Biochemist: The target is a DUF1922 domain-containing protein from a Candidatus Bathyarchaeota archaeon: MKKGKGFRKRGLNVTITHIVRCIRCGELLLAKNEQETRTCPYCGNRILIEKTQKVASAQSAYEASVLLRKMKEETAARKNLTADRGS

The starting binder is: MNIKIILRKIRRLLRKIRRLYNRIVQGEEGAEEVLEEYEEFQEEEEEQEQEEAEIVENQELSEEAEDALIDKLDFYDALEKYIEKVKELIAA

The predicted pose of the binder on its target:
Amino acid sequence: MKKGKGFRKRGLNVTITHIVRCIRCGELLLAKNEQETRTCPYCGNRILIEKTQKVASAQSAYEASVLLRKMKEETAARKNLTADRGS
Amino acid sequence: MNIKIILRKIRRLLRKIRRLYNRIVQGEEGAEEVLEEYEEFQEEEEEQEQEEAEIVENQELSEEAEDALIDKLDFYDALEKYIEKVKELIAA
């Protein structure tokens, strides 16, 4: 059974946005489920979305961006836990 | 579409800051001009980001605008990280 041509969408799965990890630099970035590839803005590596590690997902790009920022802030905060802020 | 204009500025700044980072790592003195350009851009980005948040919250974005927004968010985060790396090198 071959899929129909001319459609890349799955219809009801629009707007699912993944947080994926670039295998080359390890940075997290956003990718829509329907994208085939994405260029990593950090290192320039070409990422195949279907083969990337999907760390988290959200129902919209905005929700995914908020989650991504929270994850990156948690990583930065973890590094700062041992660095006292002067008092 | 203001999002695409902002995205192009982010990509240009990212290229500049990565080049500056490499020069400083190679022992050249860093030029703070890119940092000043980034600070001026931040004011523009804050206004755009606020508008985008309202539009996204109301789900008024077209698919083209949403795709551009995703790129903007990722490239802006990459820009911020490189800015931070350069600031650390200069402070060291």

Structural biologist: Every structure and effect described here comes from computer prediction, not measurement.

Biochemist: What does A78F do in the binder's third helix?

Structural biologist: A78 has no assignable contacts, because the starting design cannot be placed reliably on the target. The mutant is expected to be a weaker binder. Its placement is also uncertain, so contacts offer no explanation.

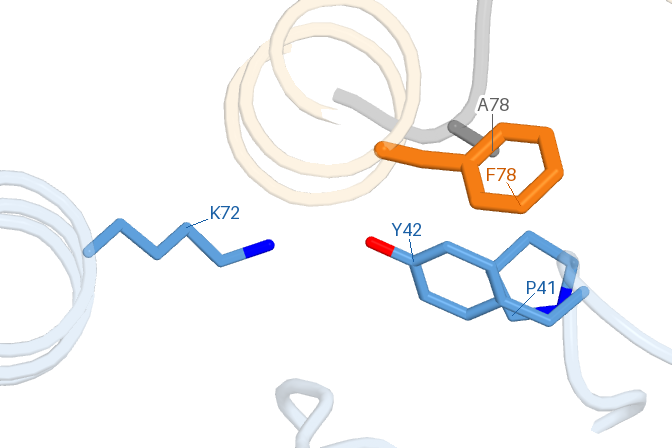
A78F near target P41, Y42 and K72, with the old side chain gray, the new one orange and target residues blue. Dashes in these pictures mark polar contacts in a single prediction; the text goes by what most predictions agree on, which may be fewer bonds.

Biochemist: And E63D + L73Y + D74Y, in the same helix?

Structural biologist: None of the original three has a known partner. Again we expect a weaker binder. The two new aromatic rings bring no dependable docking, and no single substitution can be blamed.

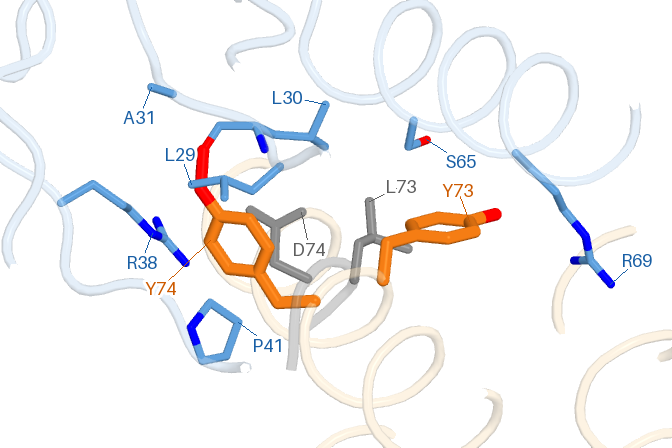
L73Y and D74Y near target L29, L30, R38 and R69.

Biochemist: What about D67A + F75L + D77P?

Structural biologist: These third-helix residues also lack defined contacts. This mutant is expected to bind more weakly, and its position stays unresolved. Proline may disrupt the helix, but it isn't tested alone.

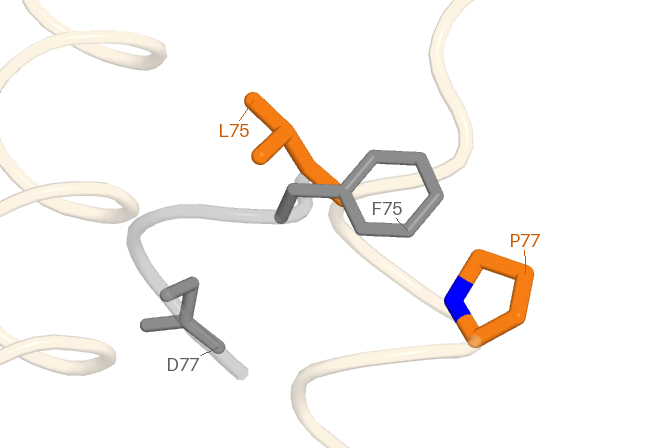
F75L and D77P, with the old binder laid onto the new pose and no target residue close enough to draw.

Biochemist: Does reversing a second-helix charge with E49K matter?

Structural biologist: E49 has no identifiable partner at this stage. Expected binding is unchanged and the docking is still uncertain, so the starting sequence remains the working design.

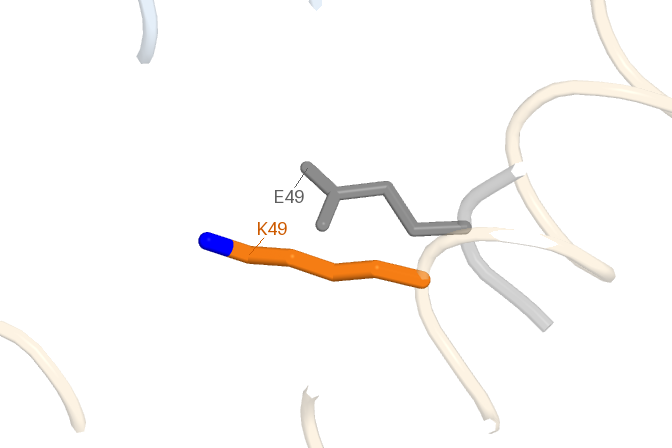
E49K, with the old binder laid onto the new pose and no target residue within drawing range.

Biochemist: How about D77F + E80R?

Structural biologist: Both replace third-helix acids without established contacts. The mutant is expected to be a far stronger binder and becomes the working design. It now docks in a defined way: F77 lies against target L68, R69 and K72, and R80 forms a salt bridge with target E73. The ring probably suits the leucine and the hydrocarbon stems of the basic residues, while arginine complements an acid that glutamate would repel. The two share the credit.

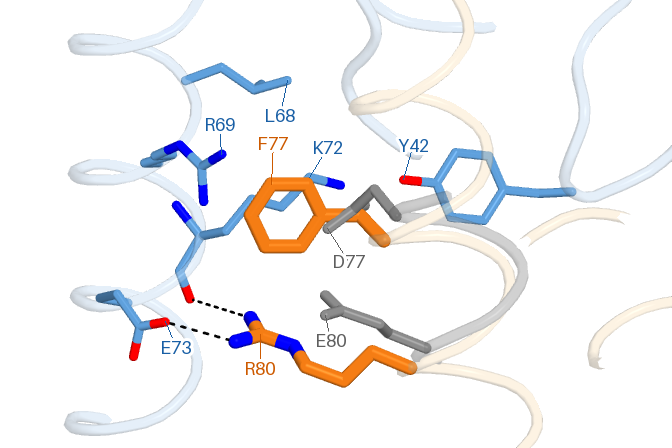
D77F and E80R beside target L68, R69, K72 and E73.

Biochemist: What happens with Y82F, farther along that helix?

Structural biologist: Y82 makes no consistent contact with the target. We expect a stronger binder, so F82 joins the working design. It grazes the target's loop residues P41 and Y42. Shedding the hydroxyl may suit that fairly nonpolar surface, though such light contact is only a partial explanation.

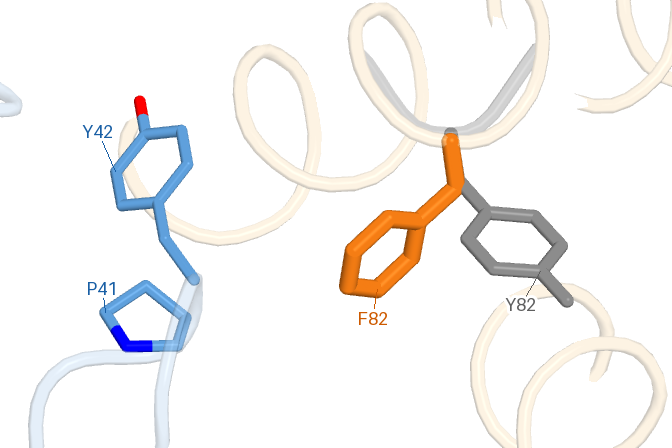
Y82F beside target P41 and Y42.

Biochemist: And E57Q, in the second helix?

Structural biologist: E57 has no regular partner on the target. Predicted binding stays about level, and the substitution isn't kept. Q57 finds no partner either, although binder K81 is no longer close to the like-charged target K79.

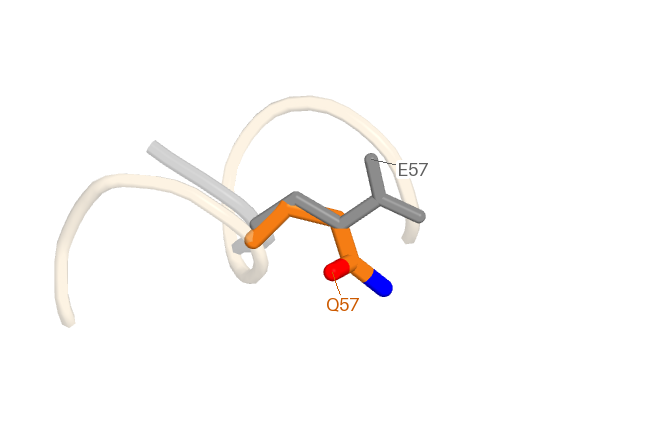
E57Q, with no target residue near enough to show.

Biochemist: What does D74N do?

Structural biologist: Binder D74 rests on target L29 and L30, hydrogen-bonds to the L30 backbone and pairs with target R38. The mutant is expected to be a weaker binder. N74 keeps the leucine contacts and hydrogen bond and reaches target P41, but loses the salt bridge. Binder D67 takes over R38, while binder E45 and E49 let go of target R69. The lost charge pairs may be the cost in this setting.

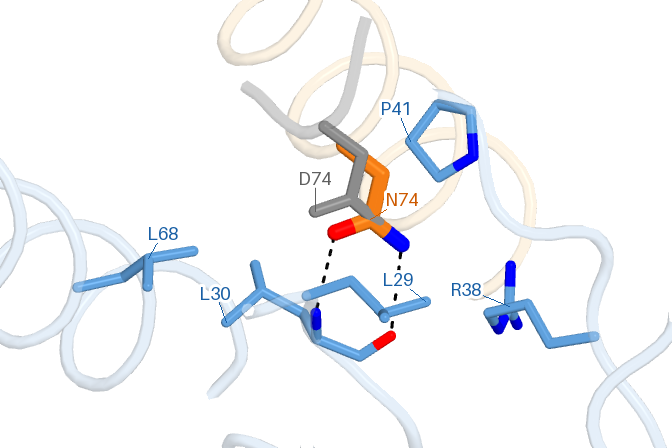
D74N among target L29, L30, R38 and P41.

Biochemist: What about V56A + L73E?

Structural biologist: Binder V56, in the second helix, touches target Y62, and binder L73 sits against target L30 and S65. A weaker binder is expected. The new glutamate keeps the leucine's contacts and adds a salt bridge to target R69, while A56 still reaches Y62. Alanine may cover that ring less well, but the effects aren't separated.

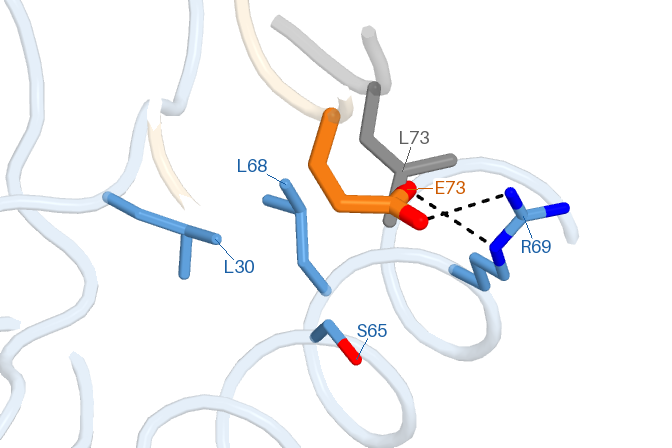
L73E beside target L30, S65 and R69.

Biochemist: And E52I + L73E + D74N?

Structural biologist: Binder E52, in the second helix, pairs with target R69. L73 touches target L30 and S65, and D74 holds target L29, L30 and R38. This combination is expected to be a stronger binder and becomes the working design. I52 leans on target Y62, binder E73 takes up the bridge to R69, and N74 keeps its leucine contacts and backbone hydrogen bond, without the R38 bridge. Binder Y21 also settles against target P41.

Biochemist: Why, when two of those appear in mutants predicted to be weaker?

Structural biologist: Perhaps the residues trade jobs, with position 73 balancing the arginine while position 52 supplies a hydrophobic partner for the tyrosine. E52I is never tested alone, so the gain belongs to the combination.

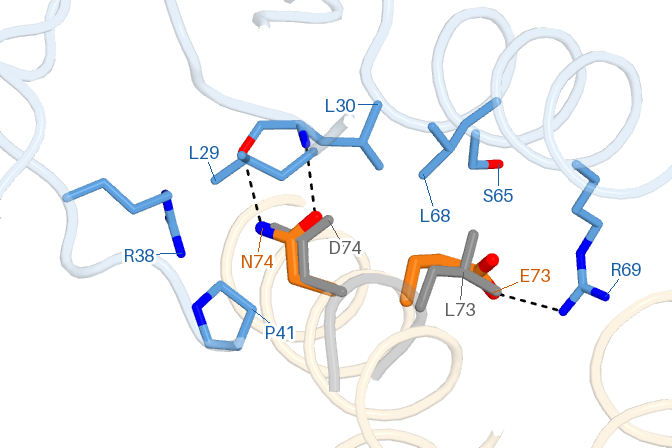
L73E and D74N near target L29, L30, R38, S65 and R69.

Biochemist: What does E66K do in the third helix?

Structural biologist: Binder E66 touches target A61 and K32, forming a salt bridge with the lysine. We expect the mutant to be a weaker binder. K66 retains only A61, probably because two positive charges avoid each other. Binder E63 pairs with K32 instead, apparently without making up the loss.

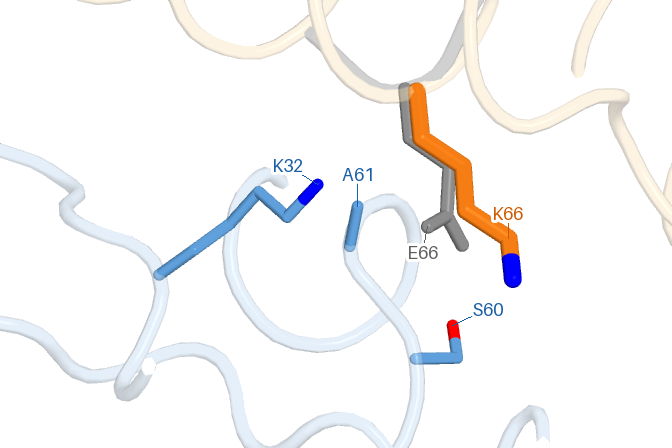
E66K near target K32, S60 and A61.

Biochemist: And Y21A, in the first helix?

Structural biologist: Binder Y21 lies against target P41 and hydrogen-bonds to its backbone. This one is expected to be a weaker binder. Alanine loses both interactions, presumably being too short to reach the loop.

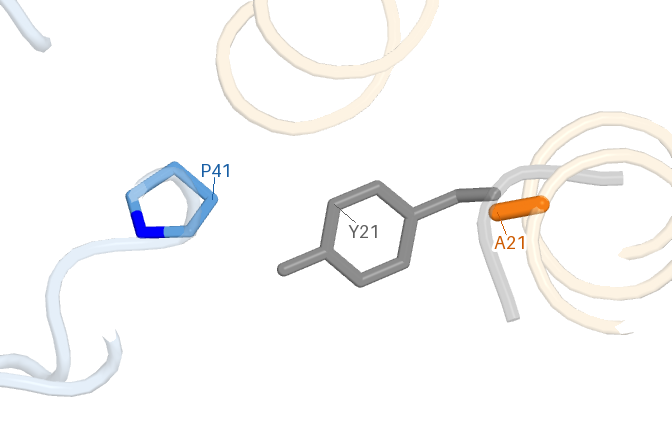
Y21A beside target P41.

Biochemist: How does E63Y + F77R + R80N fare?

Structural biologist: Binder E63 sits near the like-charged target E34, F77 covers target L68, R69 and K72, and R80 pairs with target E73. A far weaker binder is expected. Y63 makes a backbone hydrogen bond to target K32, but R77 keeps only L68, and N80 has no lasting partner. Putting a positive charge beside two basic residues while removing a salt bridge is the likely problem, though the shares are unknown.

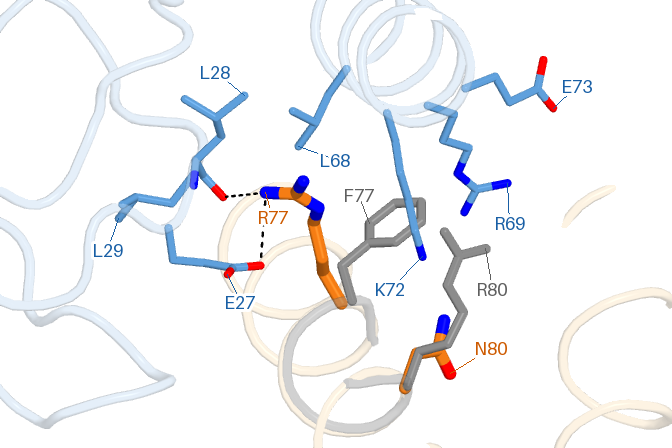
F77R and R80N near target L68, R69, K72 and E73.

Biochemist: What about V56A + L61K?

Structural biologist: Binder V56 contacts target Y62, while L61, in the loop before the third helix, has no stable target contact. The mutant is expected to be a much weaker binder. K61 reaches target S60, but A56 only brushes Y62, binder I52 leaves that ring, and binder Y21 loses target P41. Both mutants carrying V56A fall behind, which suggests that bulk matters there, although neither isolates it.

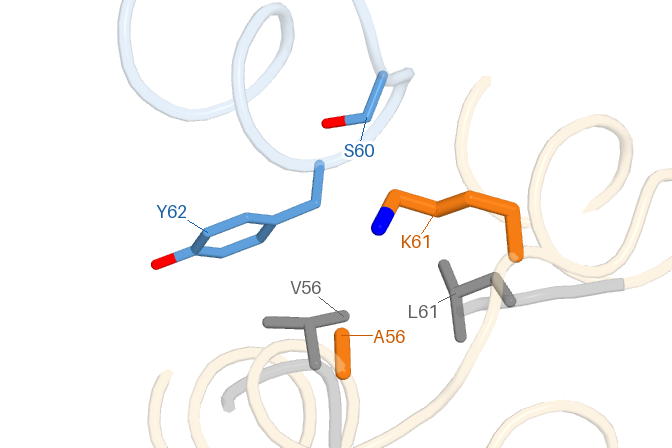
V56A and L61K near target S60 and Y62.

Biochemist: And V56H + D67Y?

Structural biologist: V56 again starts against target Y62, and binder D67 bridges to target K32. We expect about the same binding, so the working design stands. H56 touches target Y62 and E63, while Y67 lies along target K32 and Q35 and hydrogen-bonds to target E34. These contacts may offset the lost salt bridge.

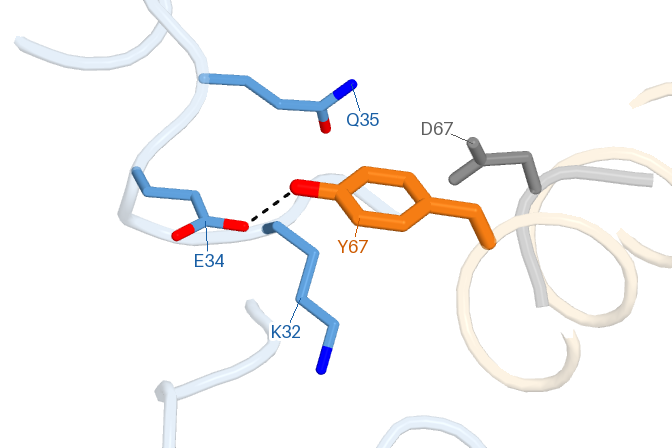
D67Y beside target K32, E34 and Q35.

Biochemist: What happens with E49L + E51A + R80Q?

Structural biologist: Binder E49 now rests on target R69 and pairs with its charge, E51 has no persistent partner, and R80 bridges to target E73. The expectation is a weaker binder. L49 only skims R69, and neither A51 nor Q80 engages the target. Losing both salt bridges is a plausible cause, though binder Y21 also slips off target P41.

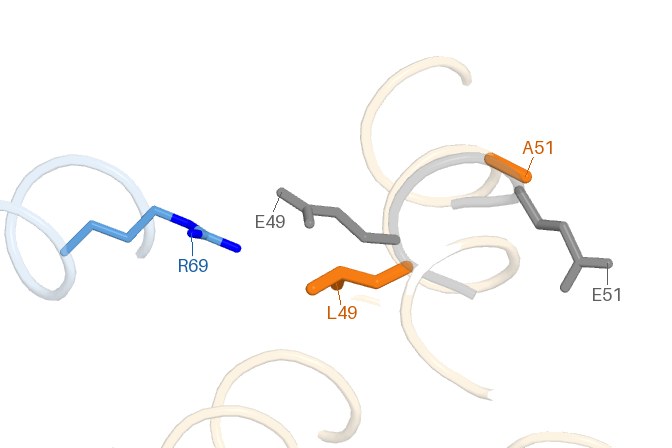
E49L and E51A with target R69, the old binder laid onto the new pose.

Biochemist: How about I70A + N74T?

Structural biologist: Binder I70 nestles among target L30, K32 and A61. N74 touches target L29 and L30 and hydrogen-bonds to the L30 backbone. This mutant is expected to be a far weaker binder, and it can no longer be docked reliably. Alanine may leave a cavity and threonine may miss the hydrogen bond, but either could be responsible.

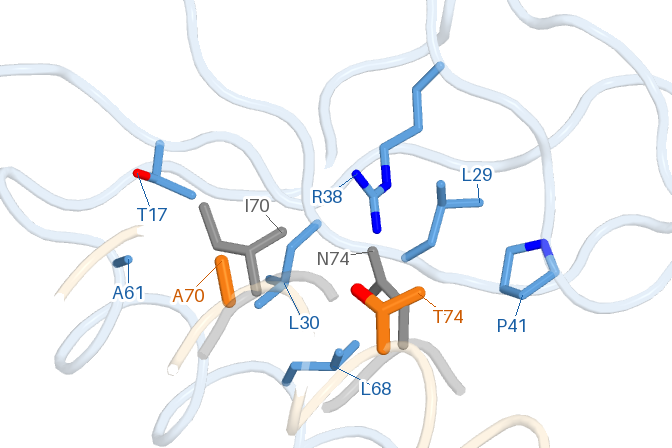
I70A and N74T near target L29, L30, R38 and A61.

Biochemist: What does the binder substitution E73D do?

Structural biologist: That glutamate touches target L30 and S65 and pairs with target R69. Expected binding hardly moves, and the working design keeps glutamate. Aspartate preserves the L30 contact and the salt bridge and hydrogen-bonds to S65, so either acid seems to serve.

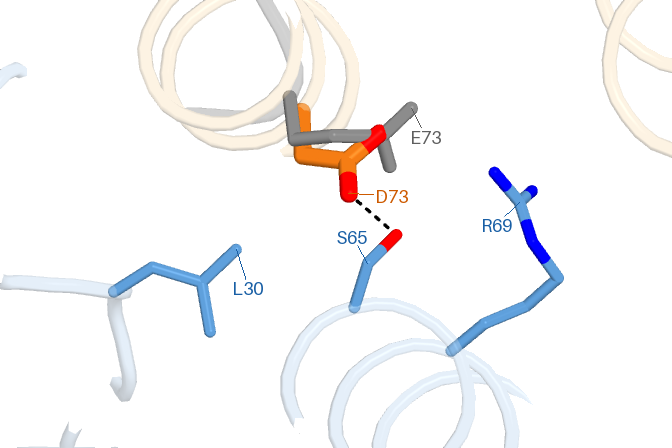
Binder E73D beside target L30, S65 and R69.

Biochemist: And Y21Q + F82G?

Structural biologist: Binder Y21 holds target P41 through its ring and a hydrogen bond, and F82 rests on target Y42. We expect a far weaker binder. Q21 hydrogen-bonds to the backbone of both loop residues, but G82 loses contact, and binder I52 and V56 come off target Y62. Hydrogen bonds may not replace two aromatic rings, and glycine could also loosen the helix.

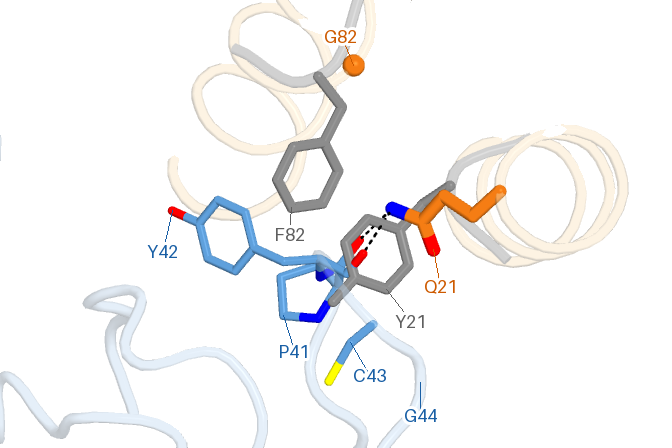
Y21Q and F82G near target P41 and Y42, with the old binder laid onto the new pose.

Biochemist: Which design comes out best overall?

Structural biologist: The one carrying E52I + L73E + D74N + D77F + E80R + Y82F. It has a confidently predicted interface and is expected to be a far stronger binder than the start.

Its sequence is: MNIKIILRKIRRLLRKIRRLYNRIVQGEEGAEEVLEEYEEFQEEEEEQEQEIAEIVENQELSEEAEDALIDKENFYFALRKFIEKVKELIAA

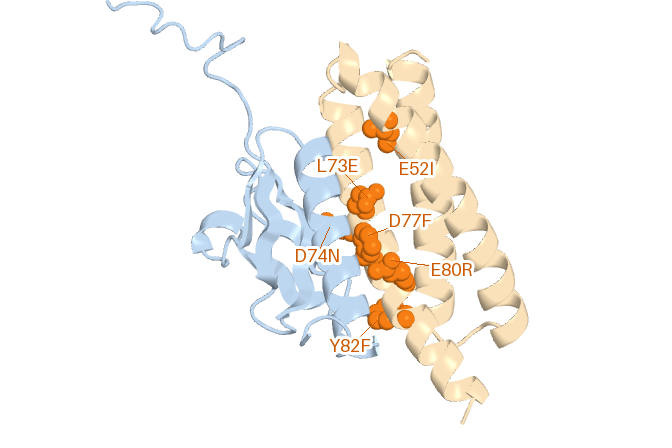
The final complex, with the target pale blue, the binder pale orange and side chains that differ from the start as orange spheres.

Biochemist: So what does this target want from a binder?

Structural biologist: The predictions favor an interface carried mainly by the third helix. Binder F77 covers target L68, R69 and K72, with R80 beside it pairing with target E73. Binder I70 and N74 grip the strand around target L30 through nonpolar contact and a backbone hydrogen bond, although asparagine is favored only alongside the changes at 52 and 73.

Around that core, they favor aromatic rings at binder 21 and 82 against the target's P41–Y42 loop, and side chains larger than alanine at 52 and 56 against target Y62. Acids suit binder 66, facing target K32, and binder 45, 49 and 73, facing target R69.

They disfavor positive charge at binder 66 and probably 77, neutral replacements for R80, and shrinking the residues at 21, 56, 70 or 82. Much of that evidence comes from combined substitutions, so it supports the overall pattern more firmly than any single position.